Target, a helix-turn-helix transcriptional regulator from Bradyrhizobium, possibly a single domain of it: MSAVAAAHLNAALDHVAARFWDPKLSVAAVAREVGISPRYLQRLLVTTGPSFTARVTELRLQRALTLLTGPCDNKRTISDIALEAGFTDISHFNRLFRSRFGDTPRGVRGPG
Starting binder, a minibinder of 81 residues: MSKAQVLDLSVILFFYVQKYSKLSKEQRIRIWYLSQKIIEKLEGNEEKYERIRELIERMAEEPKEDFEAFLREIEKVLEEN

The predicted pose of the binder on its target:
């Protein structure tokens, strides 16, 4: 990968890391911040790993798991945790979470 | 390696683990702990970052039936001085 392509990828990853919790984050918004086209950014991401949407979804799922397994999180609802992680569709979150972690959010959190 | 790059490596790990159809709940949690160790230990460590990235890429190209061996290889790199 060229030094220019690597710099664009790293800038995009910085923006994603800072904002994945925002349900309005989009490949177009990140591309605009980096100063490249959305199509070029999508190609950079796919050639180096998962797509934009897949990376954002993974970050949101990892954030949700962290919140669920934290020492003081038994008081927040599953819906609150999903929203905090950046999900807007709770049913979709529940399906993705179970598919990824092999148990429901309630099951992973344990007895409350 | 920057914080964003190591965070992305943890994402890549989780994404490709999906190819293993019979992971236990305990194994999935262990992968999460390993992803946190990647974030903690690899910032500023380009050599370990590249070694772990190579391990993940190999697993993605040719998934191993012995998932535990894959996890042990990652742990070995993370535990080195």
């Amino acid at each position: 990968m060229s030094a220019v392509a690597a710099a664009h990828l790293n800038a995009a990853l910085d923006h994603v890391a800072a904002r994945f919790w925002d349900p309005k984050l989009s490949v177009a918004a990140v591309a605009r911040e980096v100063g490249i086209s959305p199509r070029y950014l999508q190609r950079l991401l796919v050639t180096t790993g998962p797509s934009f949407t897949a990376r954002v979804t993974e970050l949101r799922l990892q954030r949700a798991l962290t919140l669920l397994t934290g020492p003081c999180d038994n008081k927040r609802t599953i819906s609150d945790i999903a929203l905090e992680a950046g999900f807007t569709d709770i049913s979709h979150f529940n399906r993705l979470f179970r598919s990824r972690f092999g148990d429901t959010p309630r099951g992973v959190r344990g007895p409350g | 390696m920057s914080k964003a790059q190591v965070l992305d490596l943890s994402v890549i790990l989780f994404f490709y683990v999906q190819k293993y159809s019979k992971l236990s709940k305990e194994q999935r949690i262990r992968i999460w702990y390993l992803s946190q160790k990647i974030i903690e230990k690899l910032e500023g460590n380009e050599e370990k970052y590249e070694r772990i990235r190579e391990l993940i890429e190999r697993m993605a190209e040719e998934p191993k039936e012995d998932f535990e061996a894959f996890l042990r290889e990652i742990e070995k790199v993370l535990e080195e001085n």

Proteins of this family typically bind DNA and control transcription. The binder lies against a surface built mostly from target helices. At one end are the target's Asn10, Leu13, Asp14 and Ala17; in the middle, Arg55, Glu58, Leu59 and Gln62; at the other end, Leu65, Thr66, Arg100, Phe101, Gly102 and Asp103. The site thus mixes greasy patches with charges of both signs.

In the starting design, binder helix 1 runs along much of this surface. Ala4, Leu7 and Val11 make nonpolar contacts, and Asp8 forms a salt bridge with the target's Arg55. Binder helix 2 adds Lys25, Arg28 and Trp32 around the far end.

Every structure here is a computed model, and every verdict on binding is a prediction drawn from it, not a measurement. Each design starts from the current lead, which is replaced only when a design is predicted to bind better.

### Design 1: Phe15 to Tyr

This change is on binder helix 1. Probably, Phe15 to Tyr leaves the binder binding the target about as tightly as before, so the starting design remains the current lead. Phe15 sits against the target's Pro50 and Ala54; Tyr15 keeps Pro50 but loses Ala54. Elsewhere, Arg28 loses its hydrogen bond to the backbone of the target's Arg100. Tyr keeps the aromatic ring and adds only a hydroxyl, which may be why so little changes overall.

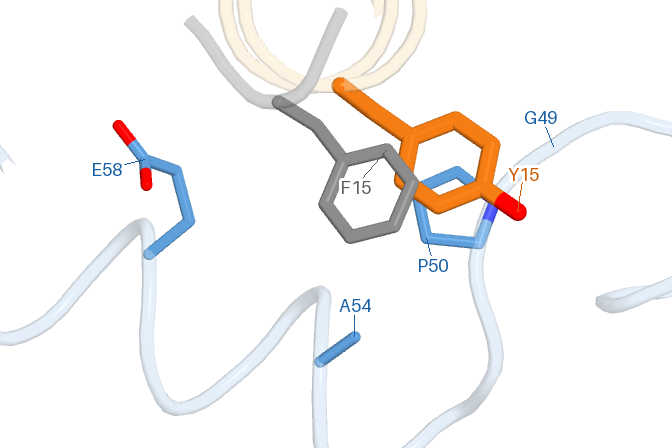
Phe15 to Tyr beside the target's Gly49, Pro50, Ala54 and Glu58, with the old side chain in gray, the new one in orange and the target's residues in blue. Throughout, dashed lines are the polar contacts of just the one model drawn; the description keeps to bonds found in a majority of the models.

### Design 2: Asp8 to Gly and Phe15 to Leu

Both changes are on binder helix 1. What the pair is predicted to do to binding, relative to the current lead, is reduce it sharply; the lead stays. Asp8 touches the target's Leu13 and pairs with Arg55, while Phe15 rests on Pro50 and Ala54. The model finds no dependable placement for the new binder. Gly has no side chain to offer Arg55, a likely part of the problem, but the two changes come together and cannot be separated here.

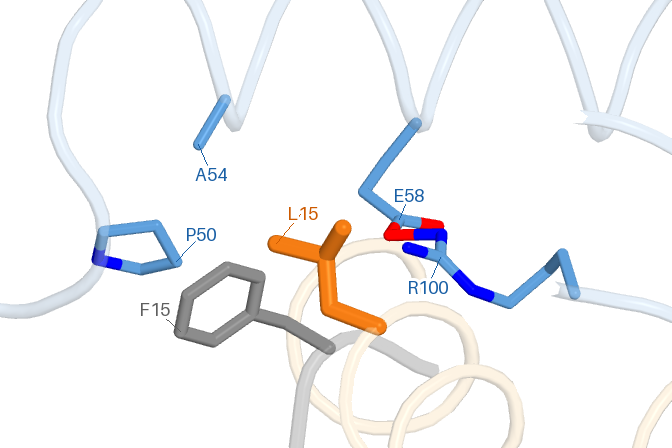
Phe15 to Leu, laid onto the earlier design's pose, near the target's Pro50, Ala54, Glu58 and Arg100.

### Design 3: Ala4 to Asp

Ala4 lies near the start of binder helix 1. For the Asp4 variant, binding to the target probably deteriorates badly, and the current lead is kept. Ala4 nestles against the target's Leu13 and Asp14, and with Asp in its place the model no longer settles on a pose. Asp is larger than Ala and brings a negative charge close to the target's own Asp14, so crowding and repulsion are both plausible causes.

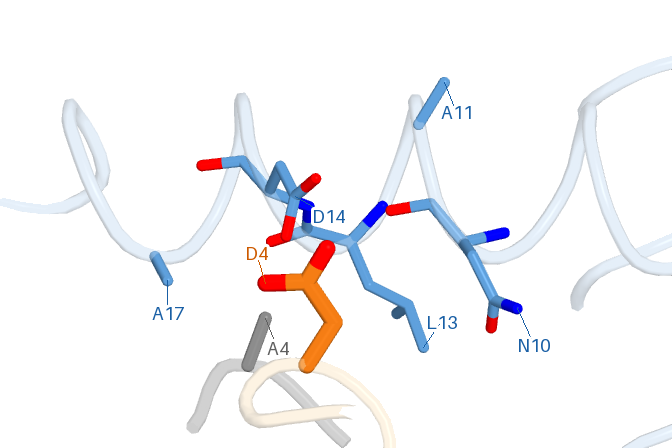
Ala4 to Asp, laid onto the earlier design's pose, near the target's Asn10, Ala11, Leu13, Asp14 and Ala17.

### Design 4: Asp8 to Ile and Phe15 to Tyr

Probably, Asp8 to Ile together with Phe15 to Tyr leaves the binder binding the target far less tightly, so the lead does not change. The starting contacts are Asp8 with the target's Leu13 and Arg55, and Phe15 with Pro50 and Ala54; the new model gives no reliable arrangement for either position. Phe15 to Tyr alone made little predicted difference to this same lead, so suspicion falls on Ile8, which cannot pair with the charge on Arg55.

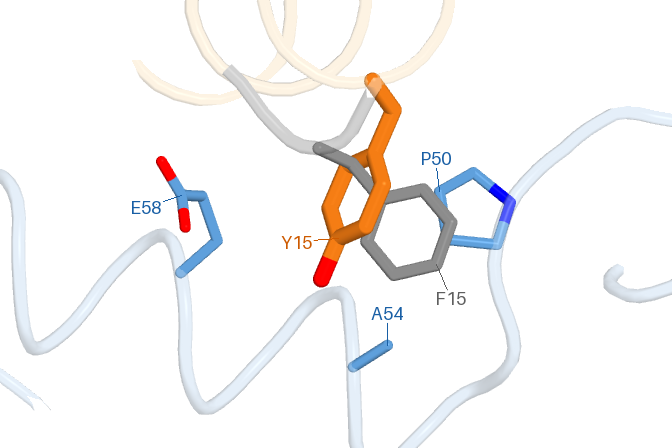
Phe15 to Tyr, in the design that also carries Asp8 to Ile, near the target's Pro50, Ala54 and Glu58.

### Design 5: Lys25 to His

Lys25 is on binder helix 2. What this change is predicted to do to binding, relative to the current lead, is essentially nothing, and the lead is retained. Lys25 forms a salt bridge with the target's Asp103; His25 makes no lasting contact. A few nonpolar contacts also disappear: Leu7 with Ala17, Phe14 with Phe101, and Phe15 with Ala54. The contacts alone would suggest a loss, so they do not explain the result. Perhaps the salt bridge contributes little in this setting.

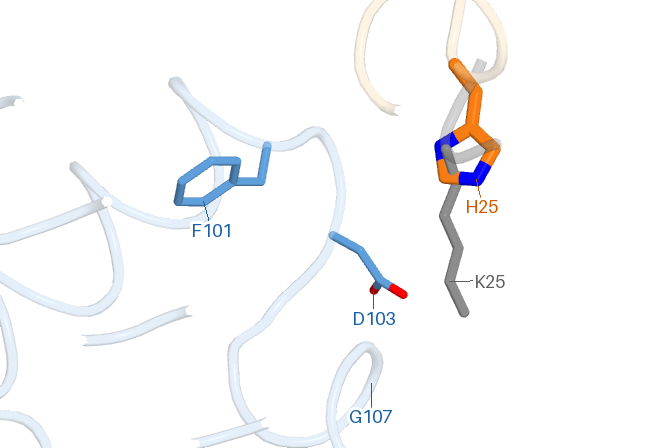
Lys25 to His near the target's Phe101, Asp103 and Gly107.

### Design 6: Ala4 to Tyr

For the Tyr4 variant, binding to the target probably deteriorates badly; the current lead stands. Ala4 again starts out against the target's Leu13 and Asp14, and the modelled complex loses any dependable pose. Tyr carries no charge, so repulsion from Asp14 cannot be the reason here. Its bulk is the likelier one, in a place where the lead has only a methyl group.

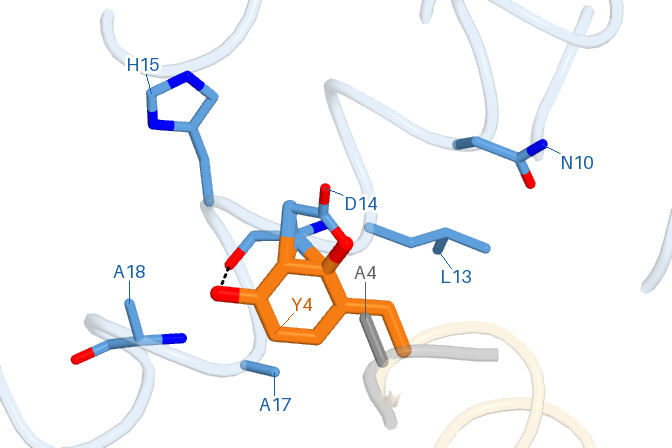
Ala4 to Tyr near the target's Asn10, Leu13, Asp14, His15, Ala17 and Ala18.

### Design 7: Ser2 to Asn

Ser2 is in the loop before binder helix 1. Probably, Ser2 to Asn leaves the binder binding the target more tightly, and this design becomes the current lead. Ser2 only grazes the target's Asp14, whereas Asn2 forms a hydrogen bond with it. Asn has a longer polar side chain, which plausibly makes that bond easier to reach. Farther along, Phe15 trades Ala54 for Gly49, Trp32 gains Phe101, and Phe14 loses Phe101.

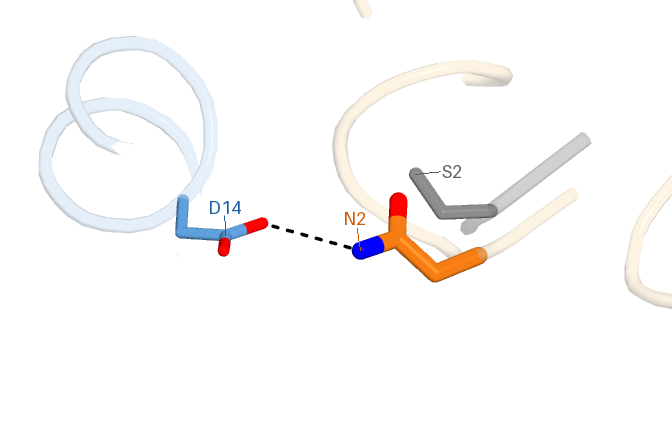
Ser2 to Asn beside the target's Asp14.

### Design 8: Leu7 to Ile

Leu7 is on binder helix 1. What this change is predicted to do to binding, relative to the current lead, is reduce it, so Asn2's design stays in front. Leu7 fits against the target's Ala17 and Leu59; Ile7 makes only faint contact with both. Ser10 also loses its hydrogen bond to the target's Gln62. Leu and Ile are equally greasy and equal in size, so the difference probably lies in their shape.

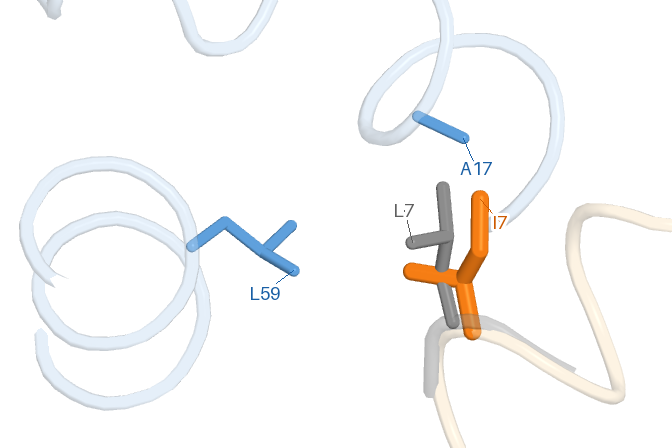
Leu7 to Ile near the target's Ala17 and Leu59.

### Design 9: Asp8 to Phe and Trp32 to Leu

One change is on binder helix 1, the other on helix 2. For this double variant, binding to the target probably deteriorates badly, and the lead is unchanged. Asp8 holds the target's Leu13 and Arg55, while Trp32 covers Gln62, Leu65 and Phe101. No trustworthy pose emerges with both replaced. Phe8 lacks the charge that pairs with Arg55, and Leu32 is smaller than Trp; either could matter, and this design cannot say which matters more.

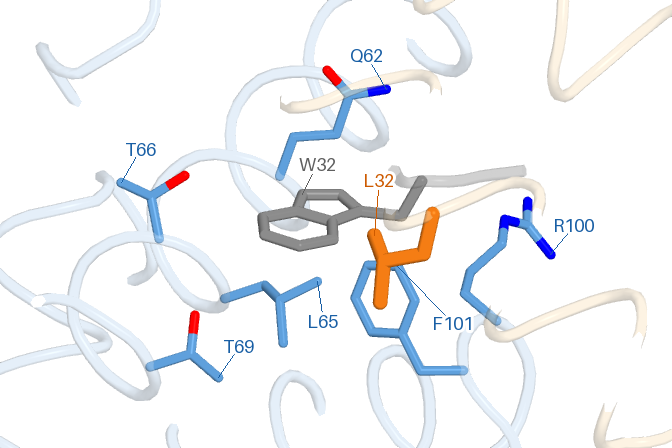
Trp32 to Leu, in the design that also carries Asp8 to Phe, near the target's Gln62, Leu65, Thr66, Thr69, Arg100 and Phe101.

### Design 10: Asp8 to Asn

Probably, Asp8 to Asn leaves the binder binding the target far less tightly; the current lead is kept. This is the only change, so the predicted loss belongs to it. Asp8 touches the target's Leu13 and forms a salt bridge with Arg55, and the Asn8 model reaches no settled pose. Asn is nearly the same size as Asp but uncharged, which points to the negative charge as what Arg55 needs.

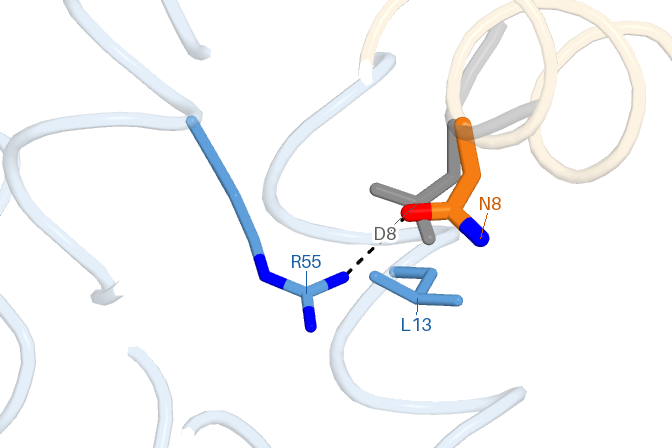
Asp8 to Asn near the target's Leu13 and Arg55.

### Design 11: Ile29 to Glu

Ile29 is on binder helix 2. What this change is predicted to do to binding, relative to the current lead, is reduce it, and the lead holds. Ile29 lies against the target's Phe101, while Glu29 makes no steady contact. A charged side chain is probably a poor partner for that nonpolar ring.

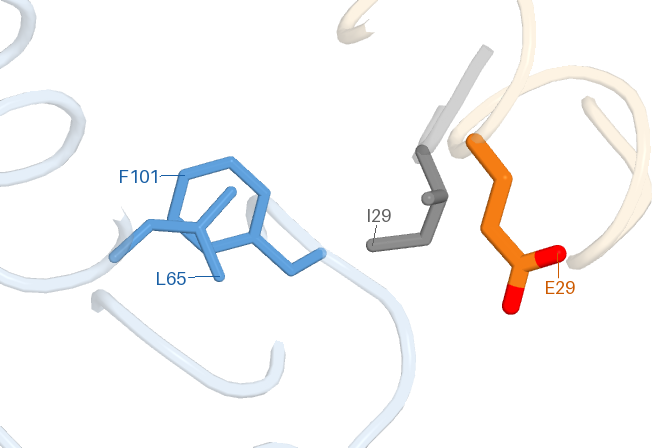
Ile29 to Glu near the target's Leu65 and Phe101.

### Design 12: Trp32 to Tyr

For the Tyr32 variant, binding to the target probably deteriorates, so the current lead remains. Trp32 spans the target's Gln62, Leu65 and Phe101; Tyr32 keeps only Leu65. Phe15 swaps Gly49 for Ala54, and Gln18 gains contact with Arg100, but these shifts do not appear to compensate. Tyr is aromatic too, so the smaller surface it offers is the likely weakness.

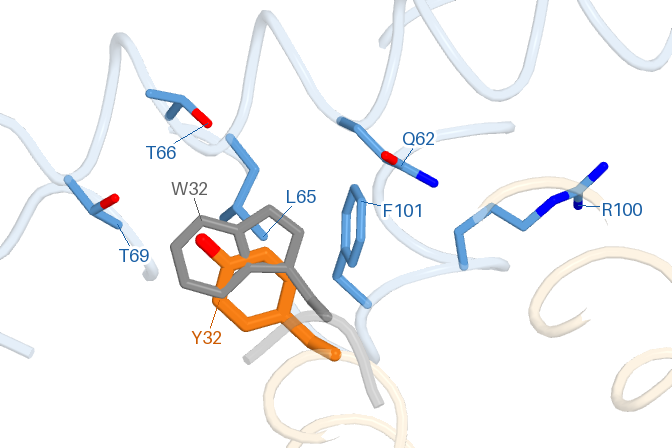
Trp32 to Tyr near the target's Gln62, Leu65, Thr66, Thr69, Arg100 and Phe101.

### Design 13: Lys25 to Met and Gln36 to Arg

Both changes are on binder helix 2. Probably, the pair leaves the binder binding the target far less tightly, and the lead does not move. Lys25 touches the target's Gly102 and Asp103 and forms a salt bridge with Asp103; Met25 keeps only Gly102. Position 36 has weak contacts before and after, and Ser10 loses its hydrogen bond to Gln62. Uncharged Met cannot pair with Asp103, yet His25 also lost that bridge, in an earlier lead, at no predicted cost. The size of this drop therefore stays unexplained.

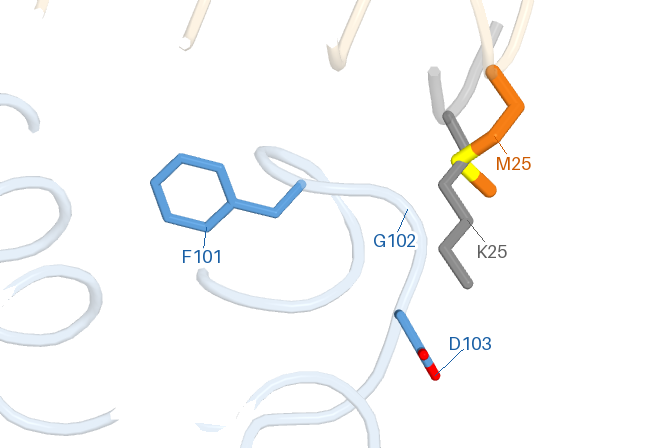
Lys25 to Met, in the design that also carries Gln36 to Arg, near the target's Phe101, Gly102 and Asp103.

### Design 14: Phe14 to Tyr

Phe14 is on binder helix 1. What this change is predicted to do to binding, relative to the current lead, is improve it, so the design carrying Asn2 and Tyr14 takes over as lead. Both side chains rest against the target's Glu58 and Arg100, and no new hydrogen bond appears. The added hydroxyl may simply suit these polar, charged neighbors better than a bare ring does.

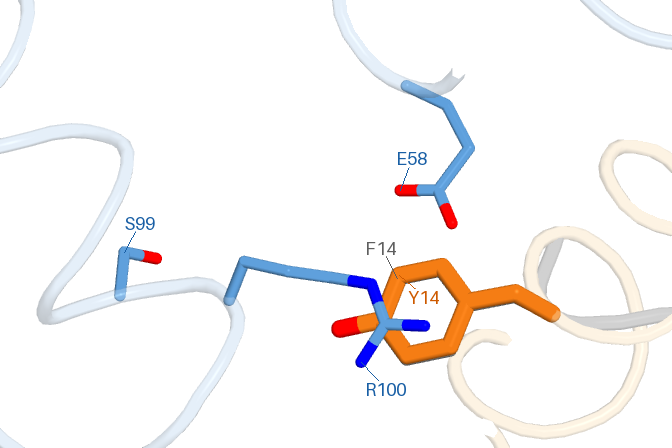
Phe14 to Tyr near the target's Glu58, Ser99 and Arg100.

### Design 15: Met59 to Lys and Phe67 to Leu

These changes are on binder helices 3 and 4. For this double variant, binding to the target probably improves, and it becomes the current lead, with Asn2 and Tyr14 still in place. Neither position has a steady contact with the target before or after, so the interface does not explain the gain. Nor can it be divided between the two changes.

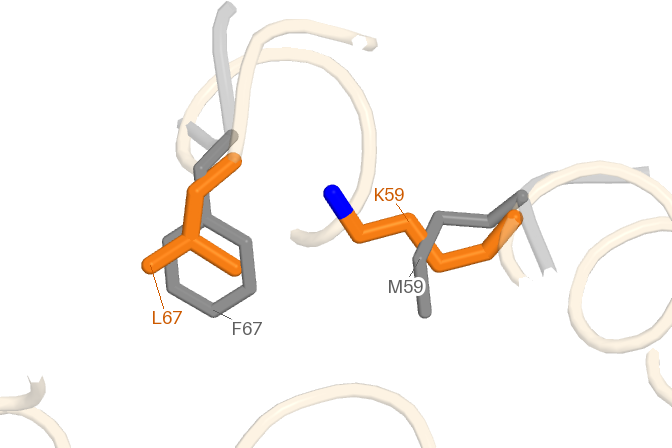
Met59 to Lys and Phe67 to Leu, with no target residue close enough to be drawn.

### Design 16: Phe15 to Tyr and Ile39 to His

Probably, this pair leaves the binder binding the target about as tightly as before, and the lead is retained. Phe15 touches the target's Gly49 and Pro50, and Tyr15 keeps only Pro50. On binder helix 2, Ile39 merely brushes Gln62, while His39 forms a hydrogen bond with it. The small loss and the small gain may offset each other.

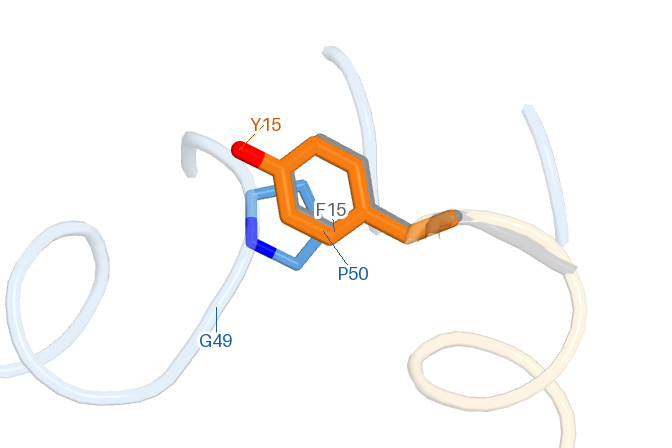
Phe15 to Tyr, in the design that also carries Ile39 to His, near the target's Gly49 and Pro50.

### Design 17: Arg28 to Gln

Arg28 is on binder helix 2. What this change is predicted to do to binding, relative to the current lead, is reduce it; the lead stays. The Arg28 side chain hydrogen-bonds to the backbone of the target's Ser99 and Arg100, its own backbone bonds to Arg100, and it touches Phe101. Gln28 bonds to the backbone of Ser99 and Gly102 and touches Arg100 and Phe101, but both bonds to Arg100 are gone. So is Trp32's bond to the backbone of Gln62. Gln is shorter and uncharged, and probably a weaker anchor.

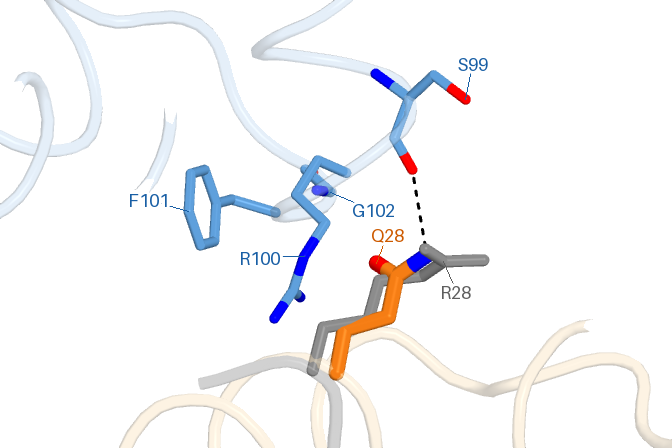
Arg28 to Gln near the target's Ser99, Arg100, Phe101 and Gly102.

### The overall best

The best design is the lead set by Met59 to Lys and Phe67 to Leu, which also carries Ser2 to Asn and Phe14 to Tyr. It is predicted to bind far better than the starting design.

Final binder: MNKAQVLDLSVILYFYVQKYSKLSKEQRIRIWYLSQKIIEKLEGNEEKYERIRELIERKAEEPKEDLEAFLREIEKVLEEN

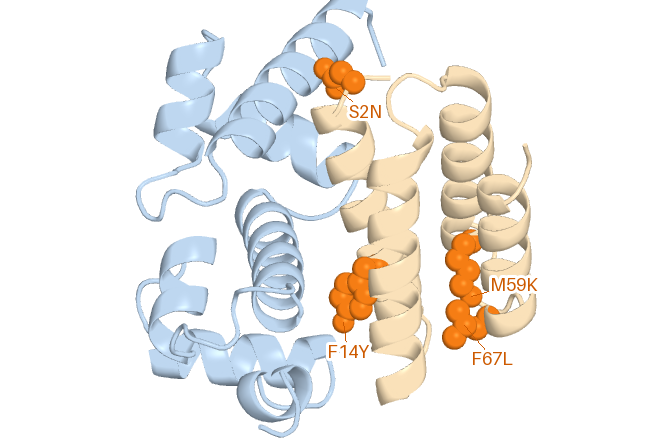
The whole final complex, with the target in pale blue, the binder in pale orange and the side chains that differ from the start as orange spheres.

### What this target wants from a binder

The predictions favor a negative charge at binder position 8, facing the target's Arg55. Every replacement there comes with a large predicted loss, and Asn, tried alone, shows that similar size is not enough. Position 4 favors a very small side chain beside Leu13 and Asp14: both Asp and Tyr fare far worse. Next to it, Asn at position 2 is favored for its hydrogen bond to Asp14.

The greasy contacts favor close shape matching. Leu is preferred to Ile at position 7, against Ala17 and Leu59. Position 29 favors a nonpolar side chain over Glu beside Phe101, and position 32 favors the broad ring system of Trp over Tyr. Arg is preferred to Gln at position 28, where it holds the backbone of Ser99 and Arg100. Tyr is preferred to Phe at position 14, near Glu58 and Arg100.

Other positions teach less. Position 15 seems to accept Phe or Tyr, while Leu was tried only alongside the loss of Asp8. Position 25 tolerates His in one setting, and the failure with Met came together with a change at position 36. The gain from Lys59 and Leu67 is shared and lies outside the interface. In short, the predictions advise against removing the charge at position 8, crowding position 4, placing a charge at position 29 against Phe101, or shrinking Trp32.